The target was the addiction module toxin RelE.

Target sequence: MSRIVTFYKTIDGRCPIQYFLDSLPSKVTQKVTWILSLLEDLDVVPSSYFKKLVGTEEIWECRIQFGSNAYRIFCFFVDNSVIVLTHGFIKKSQKIPKYEIEKAEAYRRDFLERRKRHE

Starting nanobody, numbered sequentially along the chain: EVQLVESGGGLVQPGGSLRLSCAASGRISDDDPMGWYRQAPGKGRELVAGIEDPNLPDGYADSVKGRFTISRDNAKNTLYLQMNSLRPEDTAVYYCAFYEPLRVGGIPRAKSYWGQGTLVTVSS

Here is the predicted structure of the unmutated complex.
């Protein structure tokens, strides 16, 4: 079984996850690319890399540890086989800020509403 | 053109040890991730261990932490998996894989290269 990873884009064509990825050191981007490839290739991905976000019904997080930095990429599933990446950030504390979760949920709603309009 | 050949599998009793080897032909960049994967009968393929961070190996499956050790010999272009305290649940075909990042517009992608696999059976 394989999945397809894709990027969310705003209505005006901006791609928040791409801006985040462009800001990363090249070695971090290489690790992100590997983890995303695992999401496409493997049925089971270790929870150290990919986990459902506690307190939400629909948001998942990609977890990238590199050196002393913890990176997070939020995403959601469409039809169990498509993973849509919303955005990423560096985790500065043990708690994920609520605004990051709310942002991912808003991007998900926007994506699903526009997909429905195009049928 | 990277080719991967796994070896070292076999039948072993619970509590035993095996060392798997993965010989790679062709060039592998220090930055390209490598790893060991396994597929048990009737189950999906899972990551066993990865080696990508030169300072801190990671990616161990929870079920193998403390028992398995991934290592790499750059001079021999060979990846190893030391498996200790083996359990019947570790019975699977073990695969070595190498992921080469691709420059593709839009979504970051990697081309994966897989060996043919080596069978590990843990049984009394």

Every structure and binding outcome described here was predicted by computation rather than measured.

## Round 1: Tyr99Phe and Ser112Asp

Both mutations lay in the binder's third binding loop, CDR3. Tyr99 rested against target Trp34, Ser37 and Leu38 and hydrogen-bonded to Asp41, which binder Ser112 only grazed.

The variant was predicted to bind far less strongly than the starting design and was discarded. No reliable binding pose emerged, but losing a hydroxyl and adding negative charge may both have been unfavorable beside target Asp41.

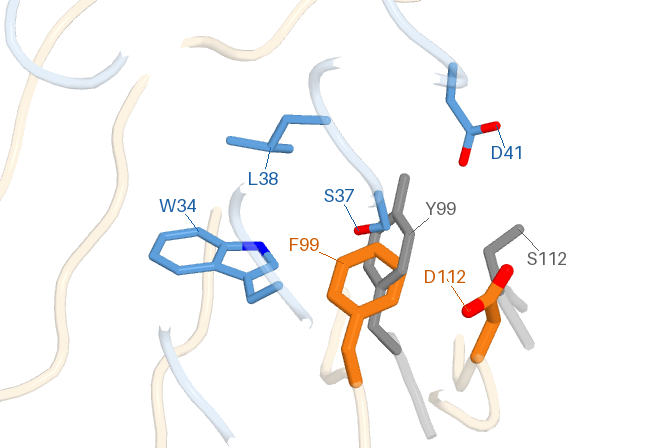
Tyr99Phe and Ser112Asp, with old side chains in gray, new ones in orange, and target Trp34, Ser37, Leu38 and Asp41 in blue. Only one of the repeated predictions is pictured each time, with dashes for its possible hydrogen bonds; the text counts only contacts that most of the models share.

## Round 2: Pro33Met, Gly59Ala and Gly106Phe

Pro33 in CDR1 lay against target Trp34, the backbone of Gly59 in CDR2 hydrogen-bonded to target Tyr49, and Gly106 in CDR3 skimmed target Gln18.

With these mutations, the predicted association seemed to hold, and the starting design was retained. Met33 still met target Trp34, while Ala59 and Phe106 made only glancing contacts, so the added bulk apparently found little use.

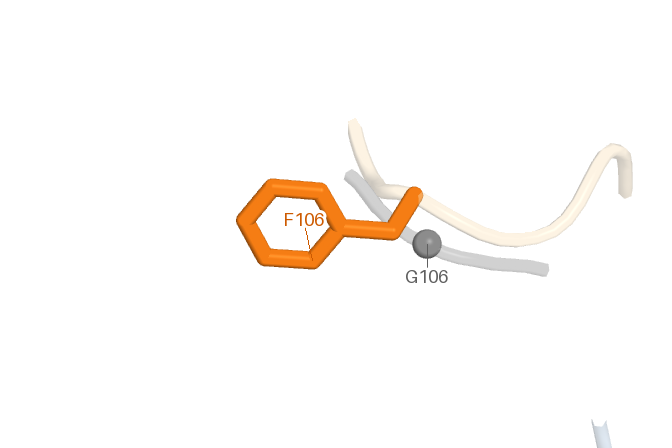
Gly106Phe, with no target residue near enough to be drawn.

## Round 3: Asp31Thr and Tyr99His

Asp31 in CDR1 formed a salt bridge with target Lys27, and Tyr99 covered the target helix from Trp34 to Asp41.

The binder's computed affinity rose, and both mutations were carried forward. His99 pressed against target Trp34 and hydrogen-bonded to it. Thr31 hardly reached the target, but binder Asp53 took over the salt bridge. Either rearrangement could have explained the gain.

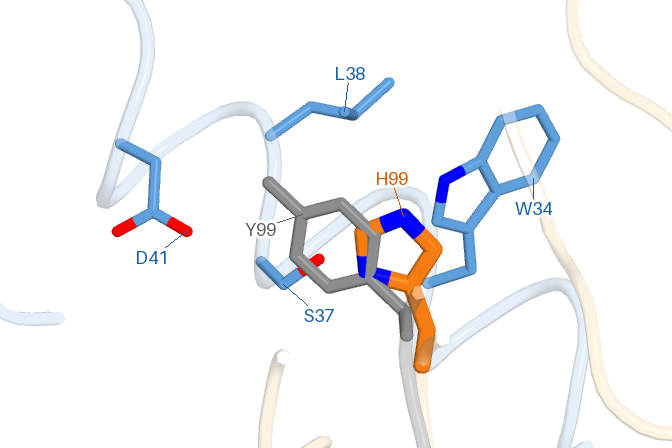
Tyr99His beside target Trp34, Ser37, Leu38 and Asp41.

## Round 4: Pro108Leu and Arg109Tyr

In CDR3, Pro108 nestled against target Phe7 and Leu21, and Arg109 formed a salt bridge with target Glu40.

The variant's modelled grip was far looser than that of the best design so far, and it was dropped. It could not be placed reliably on the target. Tyrosine could not replace arginine's positive charge, a plausible cause, although the leucine may also have contributed.

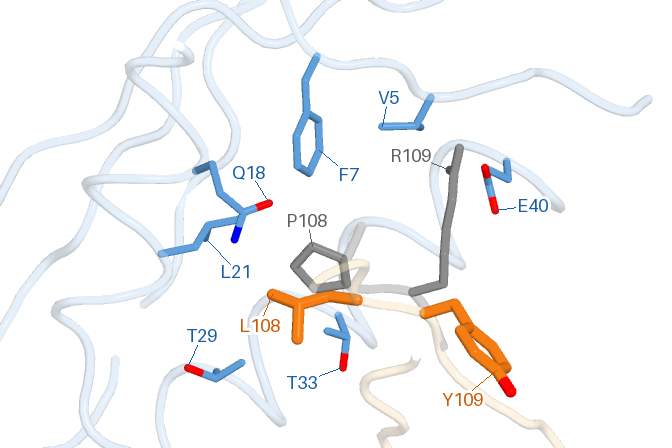
Pro108Leu and Arg109Tyr among target residues including Phe7, Leu21 and Glu40.

## Round 5: Gly59Ser and Arg103Gly

Binder Gly59 held target Tyr49 through its backbone, while Arg103 in CDR3 made a salt bridge with target Asp22.

In the prediction, this variant bound much less strongly than the best design so far, and it was rejected. Ser59 still hydrogen-bonded to target Tyr49, but Gly103 made no lasting contact, and binder Asp58 and His99 lost polar interactions. These losses probably outweighed the added packing in CDR2.

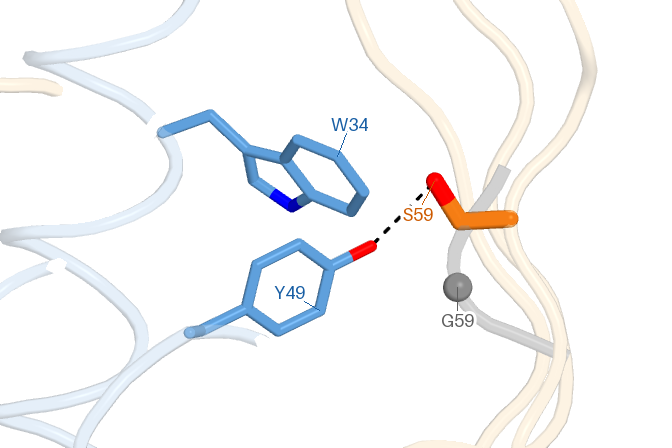
Gly59Ser beside target Trp34 and Tyr49.

## Round 6: Glu52Leu

Glu52 in CDR2 lay along target Lys31 and paired with its charge.

With Glu52Leu alone, the predicted association improved greatly, giving a new best design so far. Leucine gave up the salt bridge but fitted against both Lys31 and Trp34 of the target. The lysine's hydrocarbon stem and the indole ring likely offered a surface better suited to a nonpolar side chain than to a carboxylate, which is costly to strip of water.

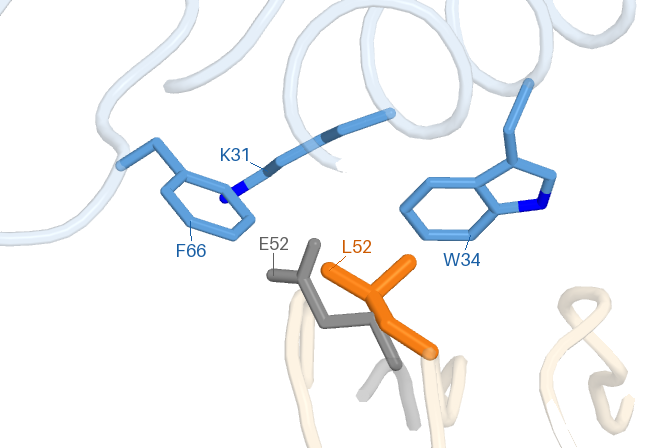
Glu52Leu near target Lys31, Trp34 and Phe66.

## Round 7: Thr31Leu and Asp58Trp

Binder Thr31 brushed target Gln30. Asp58 in CDR2 formed a salt bridge with target Lys31 and a hydrogen bond with Tyr49.

Computed affinity fell sharply, and neither mutation was kept. The Leu31 backbone bonded to target Gln30, while Trp58 settled on target Lys31 and Trp34, both of which binder Leu52 lost. The large indole may have crowded Leu52 out, although its effect was not isolated.

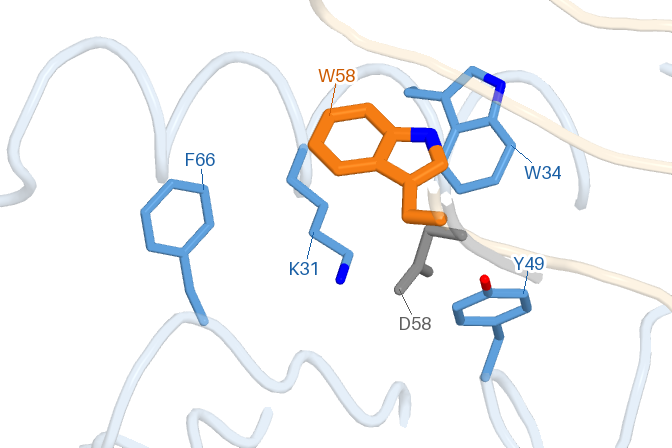
Asp58Trp near target Lys31, Trp34, Tyr49 and Phe66.

## Round 8: Asp58Ser and Arg103Leu

Binder Asp58 and Arg103 each met an opposite charge, on target Lys31 and Asp22 respectively.

The variant's predicted grip was much looser than before, and it was set aside. Neither new residue engaged the target consistently. Two salt bridges and a hydrogen bond to target Tyr49 had gone with little in return, which probably accounted for the decline.

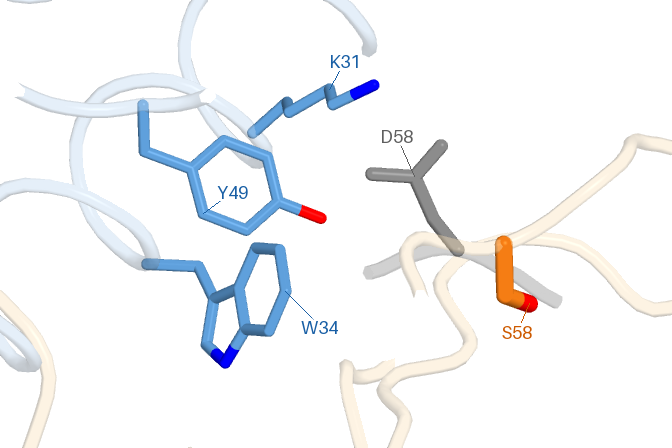
Asp58Ser near target Lys31, Trp34 and Tyr49.

## Round 9: Thr31Ser and Asp32Asn

Both CDR1 residues faced target Gln30, Thr31 touching it lightly and Asp32 hydrogen-bonding to it.

The variant was expected to bind about as strongly as the best design so far, which stayed in place. Asn32 lost the hydrogen bond to target Gln30 while the Ser31 backbone gained one, apparently an even exchange.

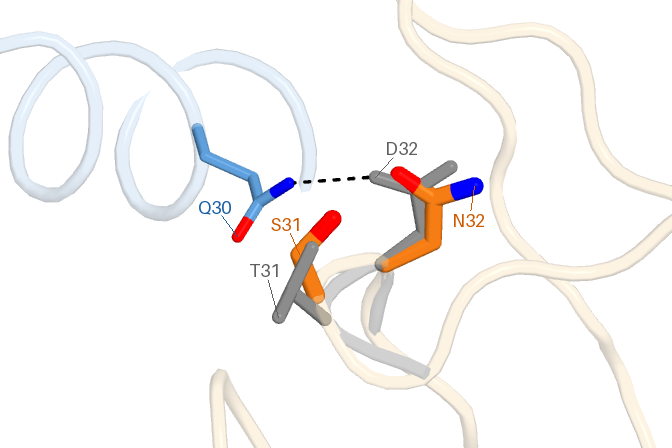
Thr31Ser and Asp32Asn beside target Gln30.

## Round 10: Gly106Tyr and Ala110Thr

In CDR3, the Gly106 backbone hydrogen-bonded to target Gln18, and Ala110 sat against target Thr33.

With this pair, the modelled association deteriorated severely, and both were discarded. Tyr106 added packing against target Gln18, and Thr110 reached target Ser37. However, binder Arg103 lost its salt bridge, suggesting that the loop had shifted to accommodate the bulk at the expense of a more valuable contact.

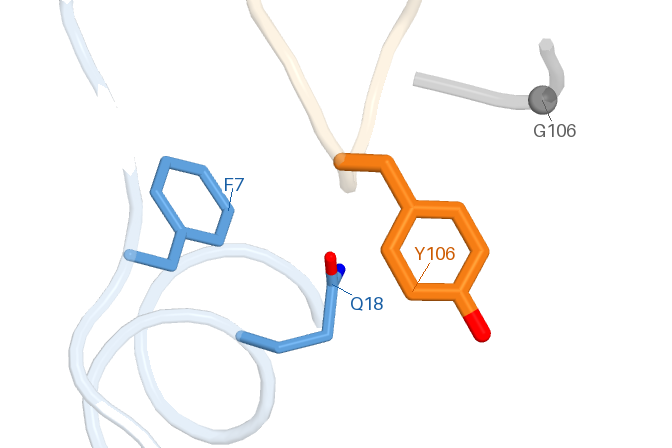
Gly106Tyr near target Phe7 and Gln18, with the old binder superimposed on the new pose.

## Round 11: Ile107Leu and Ala110Pro

Ile107 in CDR3 leaned on target Phe7 and Gln18, and Ala110 on target Thr33.

Predicted affinity held steady, and the pair was not adopted. Leu107 additionally reached target Cys15, and Pro110 target Ser37. Neighboring CDR3 residues gained some contacts and lost others, and these changes may have cancelled.

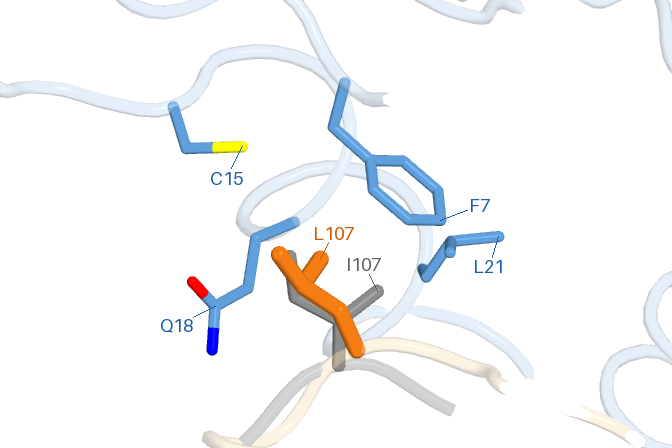
Ile107Leu among target Phe7, Cys15, Gln18 and Leu21.

## Round 12: Asp32Arg and Gly106Tyr

Binder Asp32 hydrogen-bonded to target Gln30, as the Gly106 backbone did to target Gln18.

The variant's computed grip was far looser, leaving the best design so far unchanged. Arg32 found no stable partner, and Tyr106 lay against target Lys9. As in round 10, binder Arg103 parted from target Asp22. The recurrence implicated the tyrosine, though it was never tested alone.

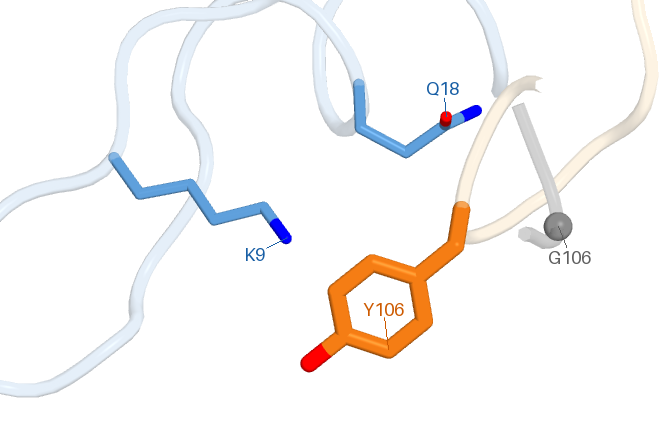
Gly106Tyr near target Lys9 and Gln18.

## Round 13: Asp58Phe and Ala110Ser

Binder Asp58 made polar contacts with target Lys31 and Tyr49, and Ala110 touched target Thr33.

The variant was predicted to bind about as strongly as the best design so far and was not taken forward. Ser110 preserved the alanine's contact. Phe58 covered target Lys31 and Trp34 while binder Leu52, unlike in round 7, kept its own packing. Nonpolar contact may thus have compensated for the lost salt bridge.

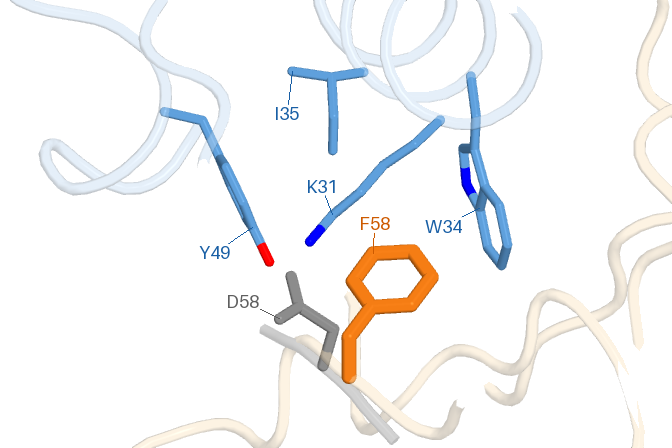
Asp58Phe near target Lys31, Trp34, Ile35 and Tyr49.

## Round 14: Asp32Asn, Pro108Thr and Ala110Pro

Binder Asp32 hydrogen-bonded to target Gln30. In CDR3, Pro108 rested on target Leu21 and Thr29, and Ala110 on target Thr33.

With these mutations, the predicted association improved, and all three were kept. Thr108 hydrogen-bonded to target Gln18 through both backbone and side chain, Pro110 fitted against target Leu36 and Ser37, and Asn32 only grazed target Gln30. Asn32 and Pro110 had each appeared in neutral variants, so the gain may have come from Thr108 or from moving the rigid proline along the loop.

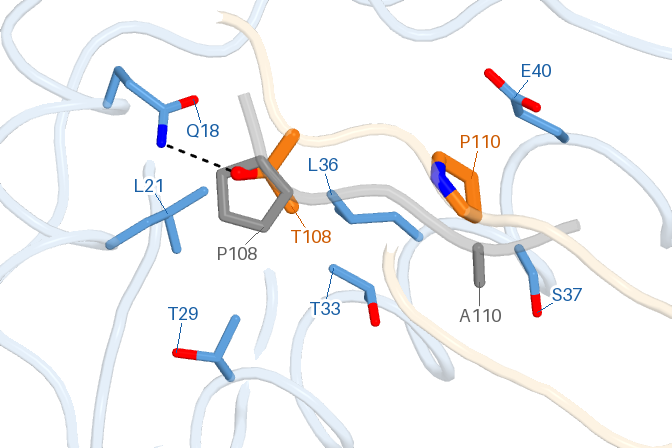
Pro108Thr and Ala110Pro among target residues including Gln18, Leu21, Thr33, Leu36 and Ser37.

## Round 15: Leu52Val and Ile107Val

Binder Leu52 lay against target Lys31 and Trp34, and Ile107 against target Phe7.

Computed affinity stayed about level, and neither mutation was retained. Both valines kept the same partners, suggesting that nonpolar character mattered more here than exact size.

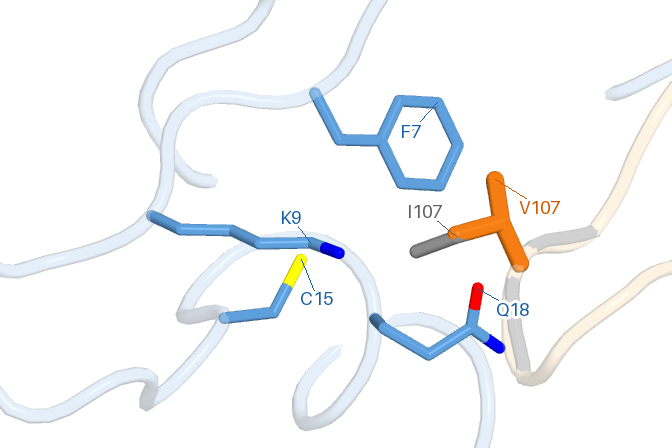
Ile107Val near target Phe7, Lys9, Cys15 and Gln18.

## What the predictions favored

The best design overall came from round 14 and was predicted to bind far more strongly than the starting nanobody. It carried Asp31Thr, Asp32Asn, Glu52Leu, Tyr99His, Pro108Thr and Ala110Pro.

Final sequence: EVQLVESGGGLVQPGGSLRLSCAASGRISDTNPMGWYRQAPGKGRELVAGILDPNLPDGYADSVKGRFTISRDNAKNTLYLQMNSLRPEDTAVYYCAFHEPLRVGGITRPKSYWGQGTLVTVSS

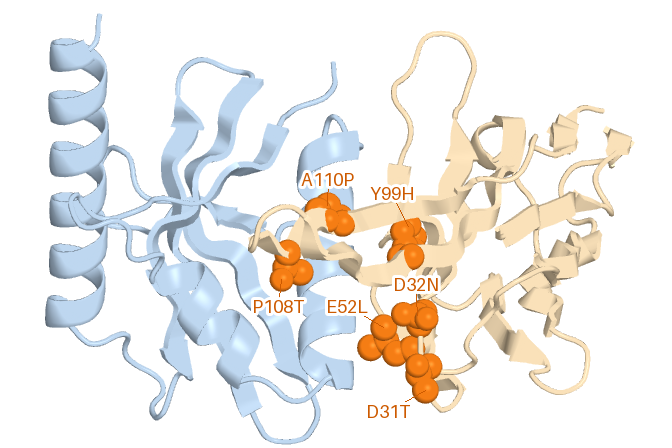
The final complex, with the target in pale blue, the binder in pale orange and the mutated side chains as orange spheres.

The modelled interface centered on target Trp34, surrounded by binder Pro33, Leu52 and His99 and framework Tyr37 and Leu47. The clearest preference was for an aliphatic side chain over glutamate at binder position 52, the only change tested alone. Position 58 accepted either aspartate, paired with target Lys31, or phenylalanine, packed against it.

In CDR3, the predictions favored arginines at 103 and 109, facing target Asp22 and Glu40, and an aliphatic residue at 107 against target Phe7. His99, a hydrogen-bonding Thr108 and a compact Pro110 were favored as parts of combinations.

The predictions argued most consistently against breaking the Arg103 salt bridge, whether by replacing the arginine or, apparently, by placing tyrosine at binder position 106. They also disfavored the variants with tryptophan or serine at 58, Phe99 with Asp112, and Leu108 with Tyr109. Added bulk tended to fare poorly when it displaced contacts that neighboring residues already made.